# Side-chain changes in a nanobody against an LprI-like domain

A lone tyrosine stands among the charged and aliphatic side chains of a helical site on the target, a lysozyme inhibitor LprI-like N-terminal domain-containing protein from Pseudomonas khazarica. The binder is a 112-residue nanobody. All structures, and every verdict on whether a change helps, harms or preserves binding, are computed rather than measured.

Target sequence: MVDAKVKREMNATYGRLHARLKAQSPGDADKLEDTQIAWLDYRNGQCSLATIYVGSPMHGYCPMMLNIQRLEELKEMAGQ

Starting nanobody: EVQLVESGGGLVQAGGSLRLSCVASGIVFRPLLAAWYRQPPGNERDWVATIRRGSTNYADSVKGRFTVSRDNAKNTLYLQMNSLEPEDTATYYCWDKLNEIWGQGTLVTVSS

Computed backbone of the complex, before any changes:
Amino acid sequence: MVDAKVKREMNATYGRLHARLKAQSPGDADKLEDTQIAWLDYRNGQCSLATIYVGSPMHGYCPMMLNIQRLEELKEMAGQ
Amino acid sequence: EVQLVESGGGLVQAGGSLRLSCVASGIVFRPLLAAWYRQPPGNERDWVATIRRGSTNYADSVKGRFTVSRDNAKNTLYLQMNSLEPEDTATYYCWDKLNEIWGQGTLVTVSS
């Protein structure tokens, strides 16, 4: 499934970036972790609202869109 | 792929203790940012405890009795449960926030 593949790639990219930052700049690794947690909370809240107030198809579509965008953000930070 | 496996559940008398383990397997690139939840029979899954970079938080119903800890070298999360009460009877699940993955659960039954 496309969303599952994107989510796995997002998590793997996050993990690699976090590990590199932990070795080089531990404070930035902590900041990345905090940012990822906040982003997950944002995604889940936003997509819950979209499912109710835009329509039930958003239950699948909204997190897929946001996961794709986040993956690209993480790739850019990782120099990919 | 990351998987979480809980163990250590069983039958224990009220007042007793158990230690649960949650072992992460597969490709793990960082320490677990994890929590324990529990689901009493016929009820919803309830939050129990969270650990994040050594900081811990507990549900009021378990505070002082349960302790969460982590061994990063073993990719293992622990839940030490003391002074168990029949109301603690539940299937206990570990949860990894960052991967959004649940374990399969381990059953704890506390008899009076």
């Amino acid at each position: 499934m496309v969303d599952a593949k994107v989510k796995r790639e997002m998590n793997a990219t996050y993990g690699r970036l976090h590990a590199r930052l932990k070795a080089q700049s531990p404070g930035d690794a902590d900041k990345l972790e905090d940012t990822q947690i906040a982003w997950l909370d944002y995604r889940n809240g936003q997509c819950s609202l979209a499912t109710i107030y835009v329509g039930s198809p958003m239950h699948g579509y909204c997190p897929m869109m946001l996961n794709i965008q986040r993956l690209e953000e993480l790739k850019e930070m990782a120099g990919q | 792929e990351v998987q979480l496996v809980e163990s250590g559940g069983g039958l224990v008398q009220a007042g007793g203790s158990l230690r649960l383990s949650c072992v992460a397997s597969g490709i793990v690139f960082r320490p677990l940012l994890a929590a324990w939840y529990r689901q009493p029979p016929g009820n919803e899954r309830d939050w129990v405890a969270t650990i994040r970079r050594g900081s811990t938080n507990y549900a009021d119903s378990v505070k002082g009795r349960f302790t969460v800890s982590r061994d990063n070298a073993k990719n293992t999360l622990y839940l030490q449960m003391n002074s168990l009460e029949p109301e603690d009877t539940a299937t206990y699940y570990c949860w990894d926030k960052l991967n959004e993955i649940w374990g399969q659960g381990t059953l704890v039954t506390v008899s009076s």

Numbering is sequential along each chain. Changed residues belong to the binder, and the partners they contact belong to the target. Each mutant is built on and compared with the current lead, initially the starting nanobody.

## 1. F29->L + R30->K + K97->D

In CDR1, F29 rests on target G15 and R30 on Y14, while K97 in CDR3 forms a salt bridge with D41. The mutant is computed to be strongly unfavorable and has no reliable pose. An aspartate facing D41 could be repelled, but the CDR1 changes may also contribute.

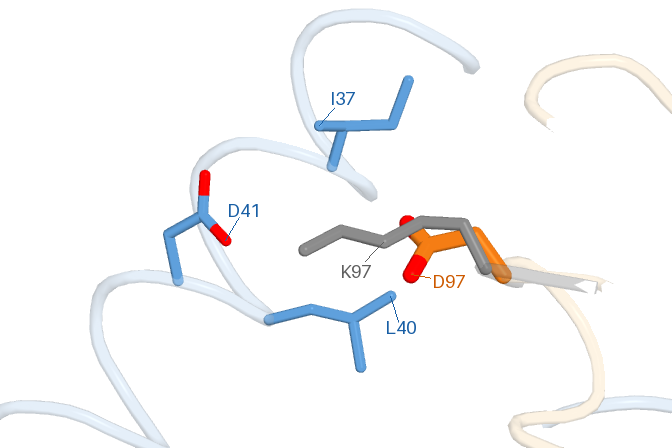
K97->D superposed on the lead's pose near target I37, L40 and D41, with the old side chain gray, the new one orange and target residues blue. In every panel, a dashed line is a polar contact in that particular model; the text follows the consensus of the predictions, so the two can differ.

## 2. L33->Y + L98->I + N99->Y

L33 in CDR1 lies against target I37. In CDR3, L98 contacts Y14 and Q36, and N99 hydrogen-bonds to N11. This mutant comes out ahead in the prediction and becomes the current lead. Y33 stays on I37, I98 spans Y14 and I37, and Y99 covers N11 and Y14, with a backbone hydrogen bond to N11. Fuller burial of the site's nonpolar surface is a plausible reason, though no single change can be credited.

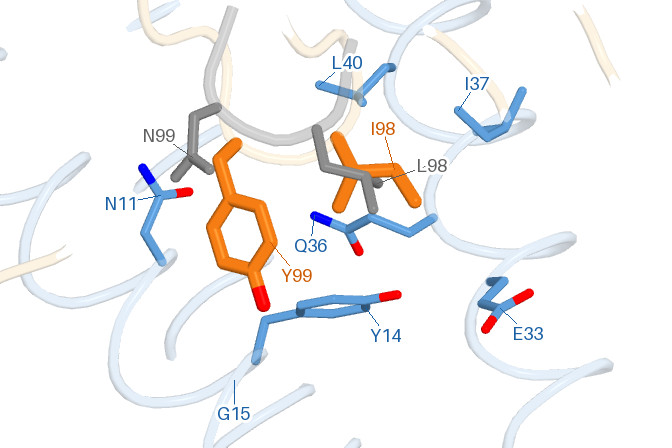
L98->I + N99->Y beside target N11, Y14, Q36 and I37.

## 3. L32->Y

L32 in CDR1 only grazes target E33. The change is computed to be neutral and is not kept. Y32 leans on E33 and I37 and hydrogen-bonds to D34, yet these added contacts bring no evident gain.

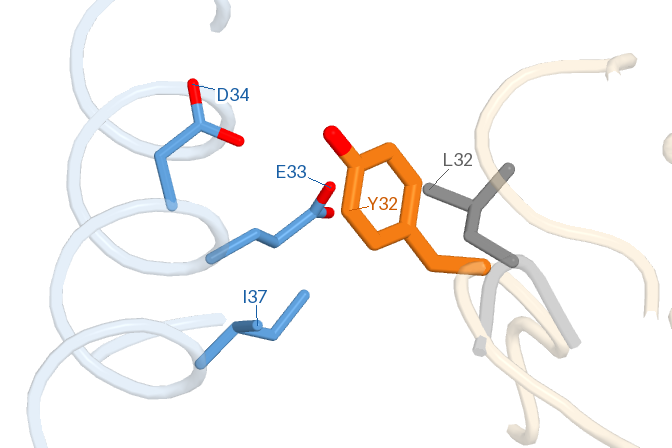
L32->Y beside target E33, D34 and I37.

## 4. L32->R + Y99->Q + E100->D

L32 skims target E33, Y99 covers N11 and Y14, and E100 in CDR3 touches L40 and pairs with R43. The prediction puts the mutant far behind. R32 forms salt bridges with D30, E33 and D34, but Q99 lacks the Y14 contact, and the shorter D100 pairs with K7 instead of R43. The CDR3 losses may outweigh the new ion pairs.

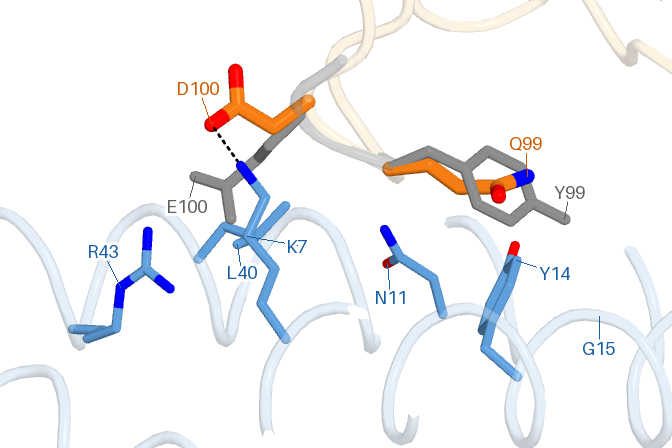
Y99->Q + E100->D beside target K7, N11, Y14 and R43.

## 5. Y33->V

Binder Y33 sits against target I37. With valine, the mutant comes out about level in the prediction, and the lead stands. V33 still reaches I37, suggesting that a small nonpolar group suffices here.

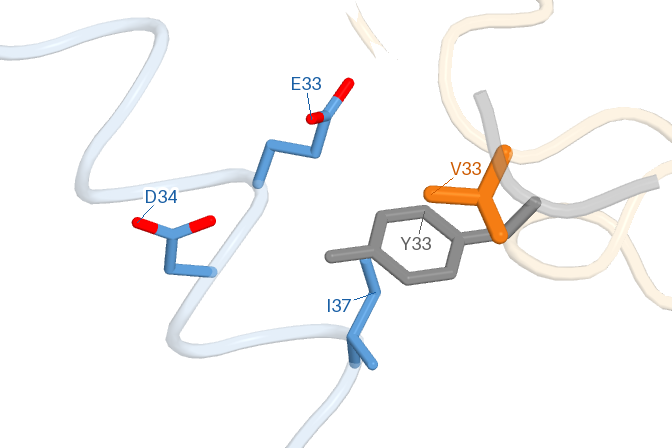
Y33->V beside target E33, D34 and I37.

## 6. Y99->Q

Y99 lies across target N11 and Y14 and bonds to N11 through the backbone. Glutamine alone is computed to be unfavorable. Q99 still contacts and hydrogen-bonds to N11 but leaves Y14, so ring contact with that tyrosine is probably part of what Y99 contributes.

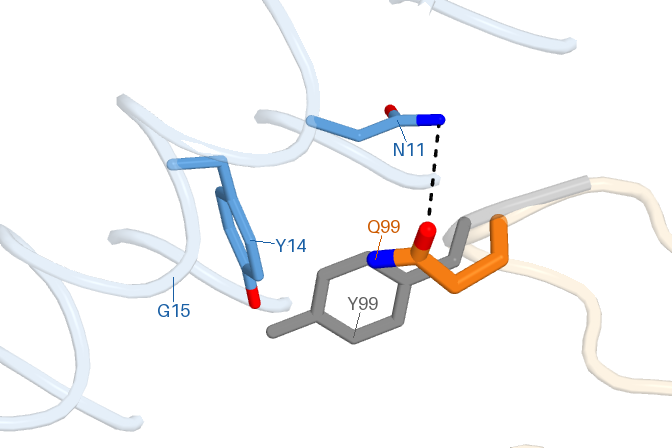
Y99->Q beside target N11, Y14 and G15.

## 7. K97->F + I98->V + E100->R

K97 touches target I37 and pairs with D41, I98 contacts Y14 and I37, and E100 meets L40 and R43. The combination falls far behind in the prediction, with no dependable binding geometry. Arginine at 100 would face the target's positive K7 and R43, a likely liability, although the three changes cannot be separated.

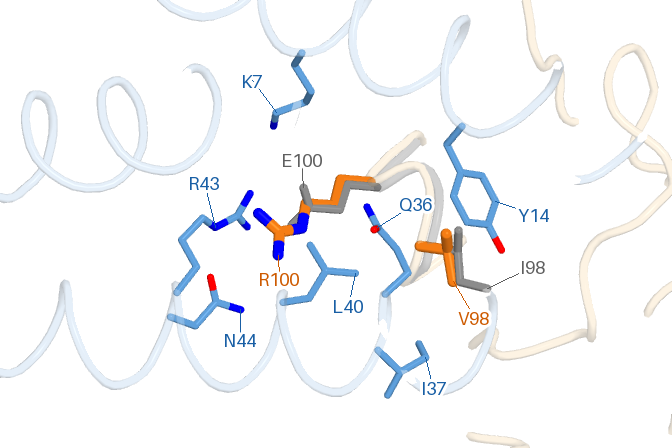
I98->V + E100->R superposed on the lead's pose near target K7, Y14, I37 and R43.

## 8. Y33->I

The ring of binder Y33 contacts target I37. Isoleucine leaves computed binding essentially unchanged and is not adopted. I33 keeps that contact, as valine does, so the position appears to accept nonpolar surface in several shapes.

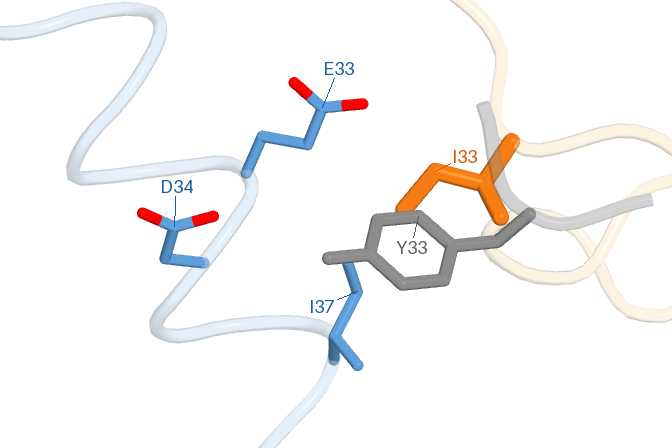
Y33->I beside target E33, D34 and I37.

## 9. R53->S + I98->M + E100->F

R53 in CDR2 forms salt bridges with target E33 and D34, I98 rests on Y14 and I37, and E100 pairs with R43. These changes are computed to be highly unfavorable, and no trustworthy pose emerges. Stripping charge partners from two parts of the site while reshaping the central packing may be too much at once.

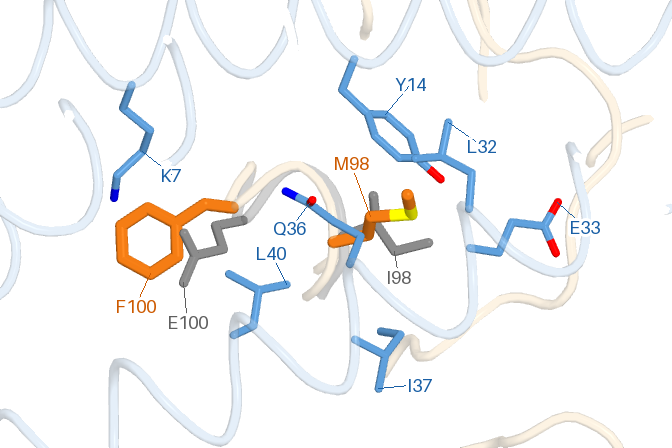
I98->M + E100->F superposed on the lead's pose near target K7, Y14, I37 and L40.

## 10. K97->Y

K97 lies on target I37 and forms a salt bridge with D41. Tyrosine is computed to be favorable, and this mutant is now the current lead. Y97 merely brushes I37 and L40, so its own contacts do little to explain the gain. Binder R52 in CDR2 takes over the pairing with D41, which may make the lysine dispensable.

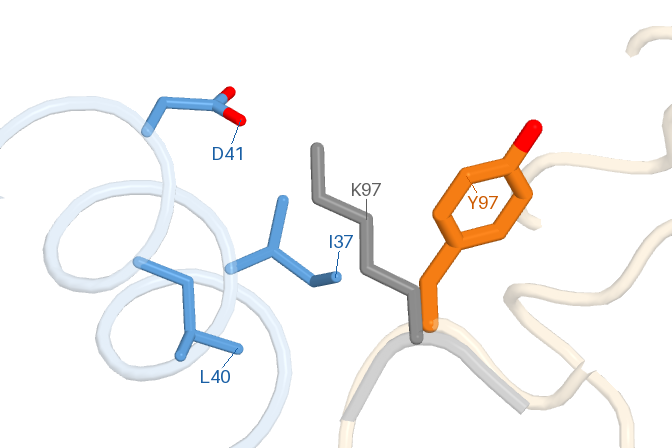
K97->Y beside target I37, L40 and D41.

## 11. E100->N

In the current lead, E100 lies along target K7 and forms salt bridges with both K7 and R43. Asparagine comes out far behind in the prediction, leaving the pose uncertain. A shorter, neutral amide cannot form either ion pair, which suggests that the glutamate anchors CDR3.

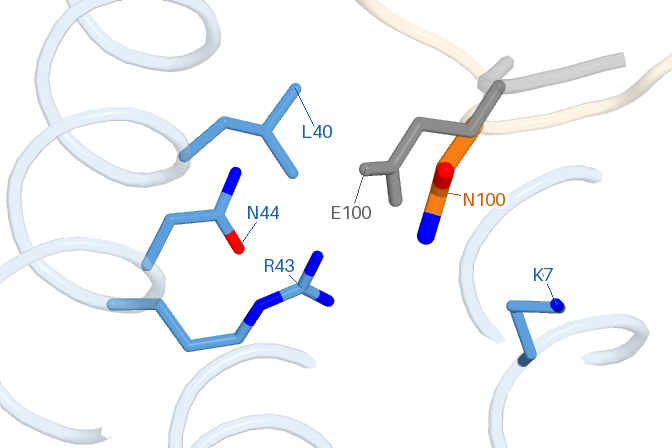
E100->N beside target K7, L40, R43 and N44.

## 12. Y33->S + R52->Y + Y99->E

Y33 contacts target E33 and I37 and hydrogen-bonds to D34, R52 pairs with D41, and Y99 covers N11 and Y14. Together the changes are computed to be unfavorable. S33 hydrogen-bonds to E33, Y52 reaches D34 and I37, and E99 bonds to K7 and N11. These contacts apparently fail to make up for the lost Y14 packing and D41 pairing, and binder R30 also loses its salt bridges.

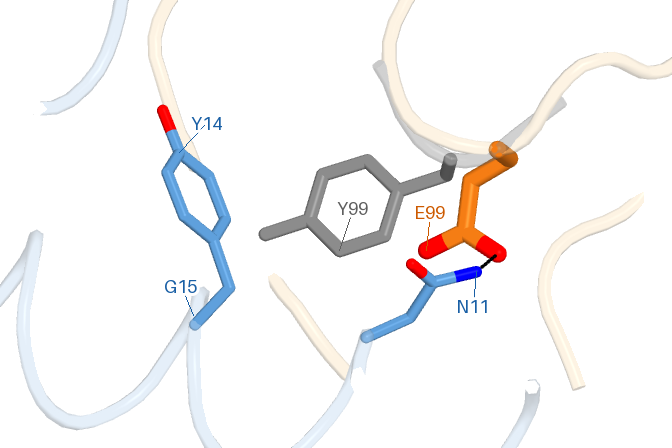
Y99->E beside target N11, Y14 and G15.

## 13. E100->Y

E100 bridges the positive charges of target K7 and R43. The tyrosine mutant is computed to be strongly unfavorable, and its placement is unreliable. Since both a small amide and a large ring fare poorly, the missing negative charge is the likeliest common cause.

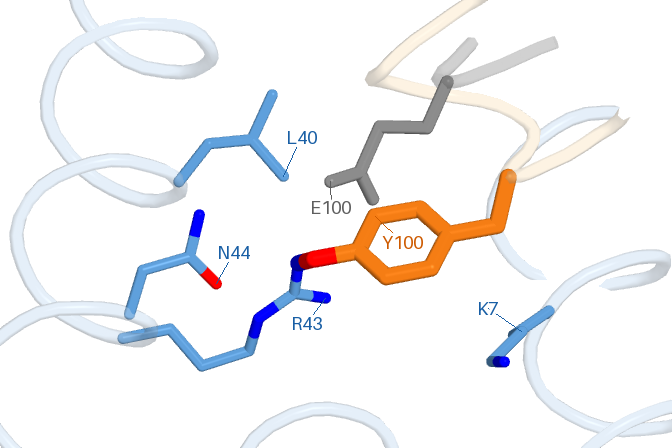
E100->Y beside target K7, L40, R43 and N44.

## 14. R30->N + Y33->Q + R53->M

Binder R30 touches target H18 and pairs with D30 and E33, though it sits near the similarly charged K22. Y33 contacts E33, D34 and I37, and R53 pairs with E33 and D34. In the prediction this mutant lands far behind. The pose shifts, with N30 hydrogen-bonded to E33, Q33 on I37 and M53 against D34. Removing both arginines probably leaves this acidic cluster without enough countercharge.

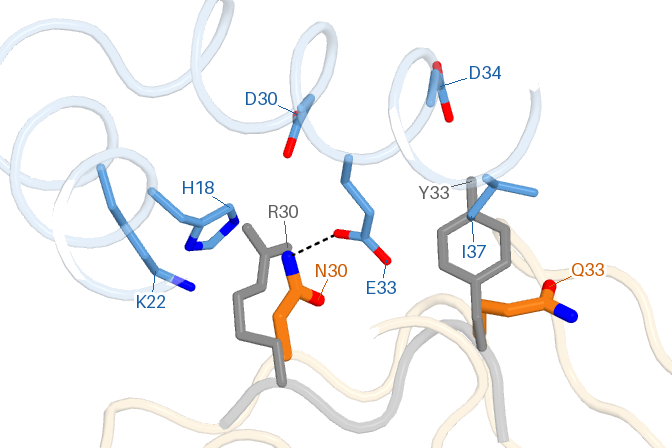
R30->N + Y33->Q beside target H18, K22, D30, E33, D34 and I37.

## 15. V28->R + Y97->D + Y99->F

V28 in CDR1 has no persistent target contact, Y97 grazes I37 and L40, and Y99 covers N11 and Y14. The computed effect is markedly unfavorable, with no credible pose. As in mutant 1, an aspartate at 97 may be repelled by target D41. The result says little about phenylalanine at 99 alone.

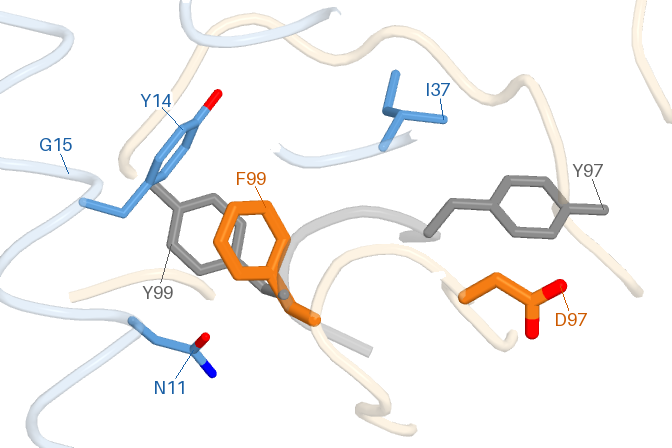
Y97->D + Y99->F superposed on the lead's pose near target N11, Y14, G15 and I37.

## 16. R53->Y

R53 forms salt bridges with target E33 and D34. Tyrosine comes out ahead in the prediction and is carried forward as the current lead. Y53 hydrogen-bonds to D34, as binder Y33 formerly did, and rests on I37. Binder L32 also settles against E33 and I37, and I98 gains a backbone hydrogen bond to K7. Tyrosine likely suits this border between acidic and nonpolar surface, with binder R30 still supplying a positive charge.

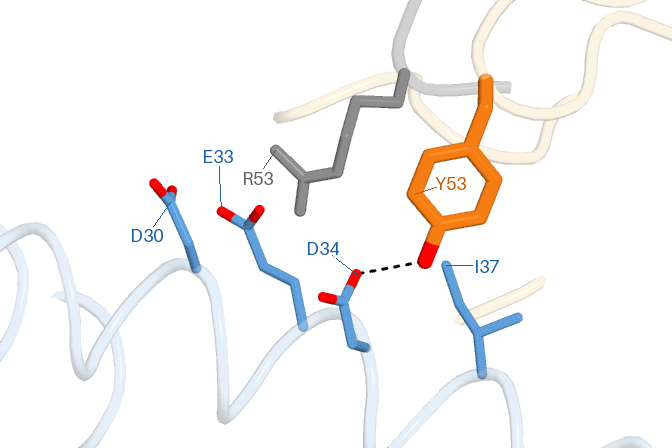
R53->Y beside target D30, E33, D34 and I37.

## 17. Y97->K

Y97 makes only glancing contact with target L40. Restoring lysine is computed to be unfavorable. K97 lies on L40 and regains the D41 salt bridge, but I98 loses its backbone bond to K7. The preference for tyrosine agrees with mutant 10 and may reflect how CDR3 is seated more than any direct contact.

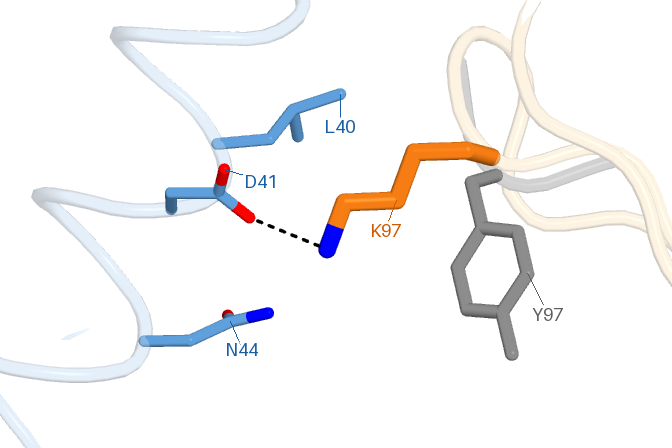
Y97->K beside target L40, D41 and N44.

## 18. V28->I + Y99->K + E100->L

V28 brushes target H18 and A19, Y99 covers N11, Y14 and G15, and E100 pairs with K7 and R43. The mutant trails far behind in the prediction. It docks differently, with K99 paired to E33, L100 on Y14 and H18, and I28 making no lasting contact. Losing the ring and the carboxylate together probably frees CDR3 from its usual position.

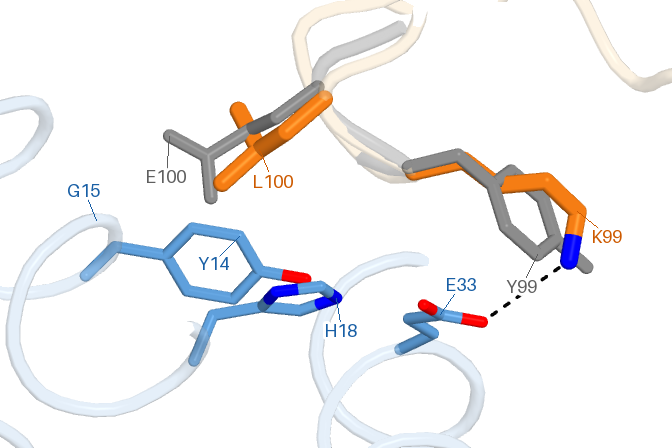
Y99->K + E100->L beside target Y14, G15, H18 and E33, with the lead superposed on the mutant's pose.

## The final design and what the site favors

The best design overall is mutant 16, which carries L33->Y + R53->Y + K97->Y + L98->I + N99->Y. It comes out far ahead of the starting nanobody in the prediction, and its interface is modelled with confidence.

Final nanobody: EVQLVESGGGLVQAGGSLRLSCVASGIVFRPLYAAWYRQPPGNERDWVATIRYGSTNYADSVKGRFTVSRDNAKNTLYLQMNSLEPEDTATYYCWDYIYEIWGQGTLVTVSS

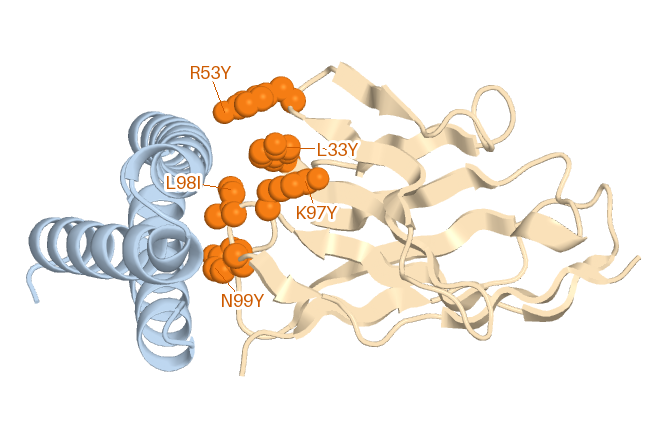
The final complex, with the target pale blue, the binder pale orange and side chains that differ from the start as orange spheres.

The predictions favor a nonpolar center flanked by matched charges. Target Y14 and I37 form that center, covered by binder I98 and Y99 together with L32, Y33 and Y53. Tyrosine is preferred to glutamine at 99, to arginine at 53 and to lysine at 97, whereas 33 accepts tyrosine, valine or isoleucine about equally. On the flanks, binder E100 pairs with target K7 and R43, binder R30 with target D30 and E33, and binder R52 with target D41.

The clearest change to avoid is replacing E100: every mutant that does so is computed to be far behind, including two single changes. Mutants with aspartate at 97, or lacking both arginines at 30 and 53, also fare poorly, though that evidence comes only from combined changes. Extra salt bridges alone are no assurance of better predicted binding.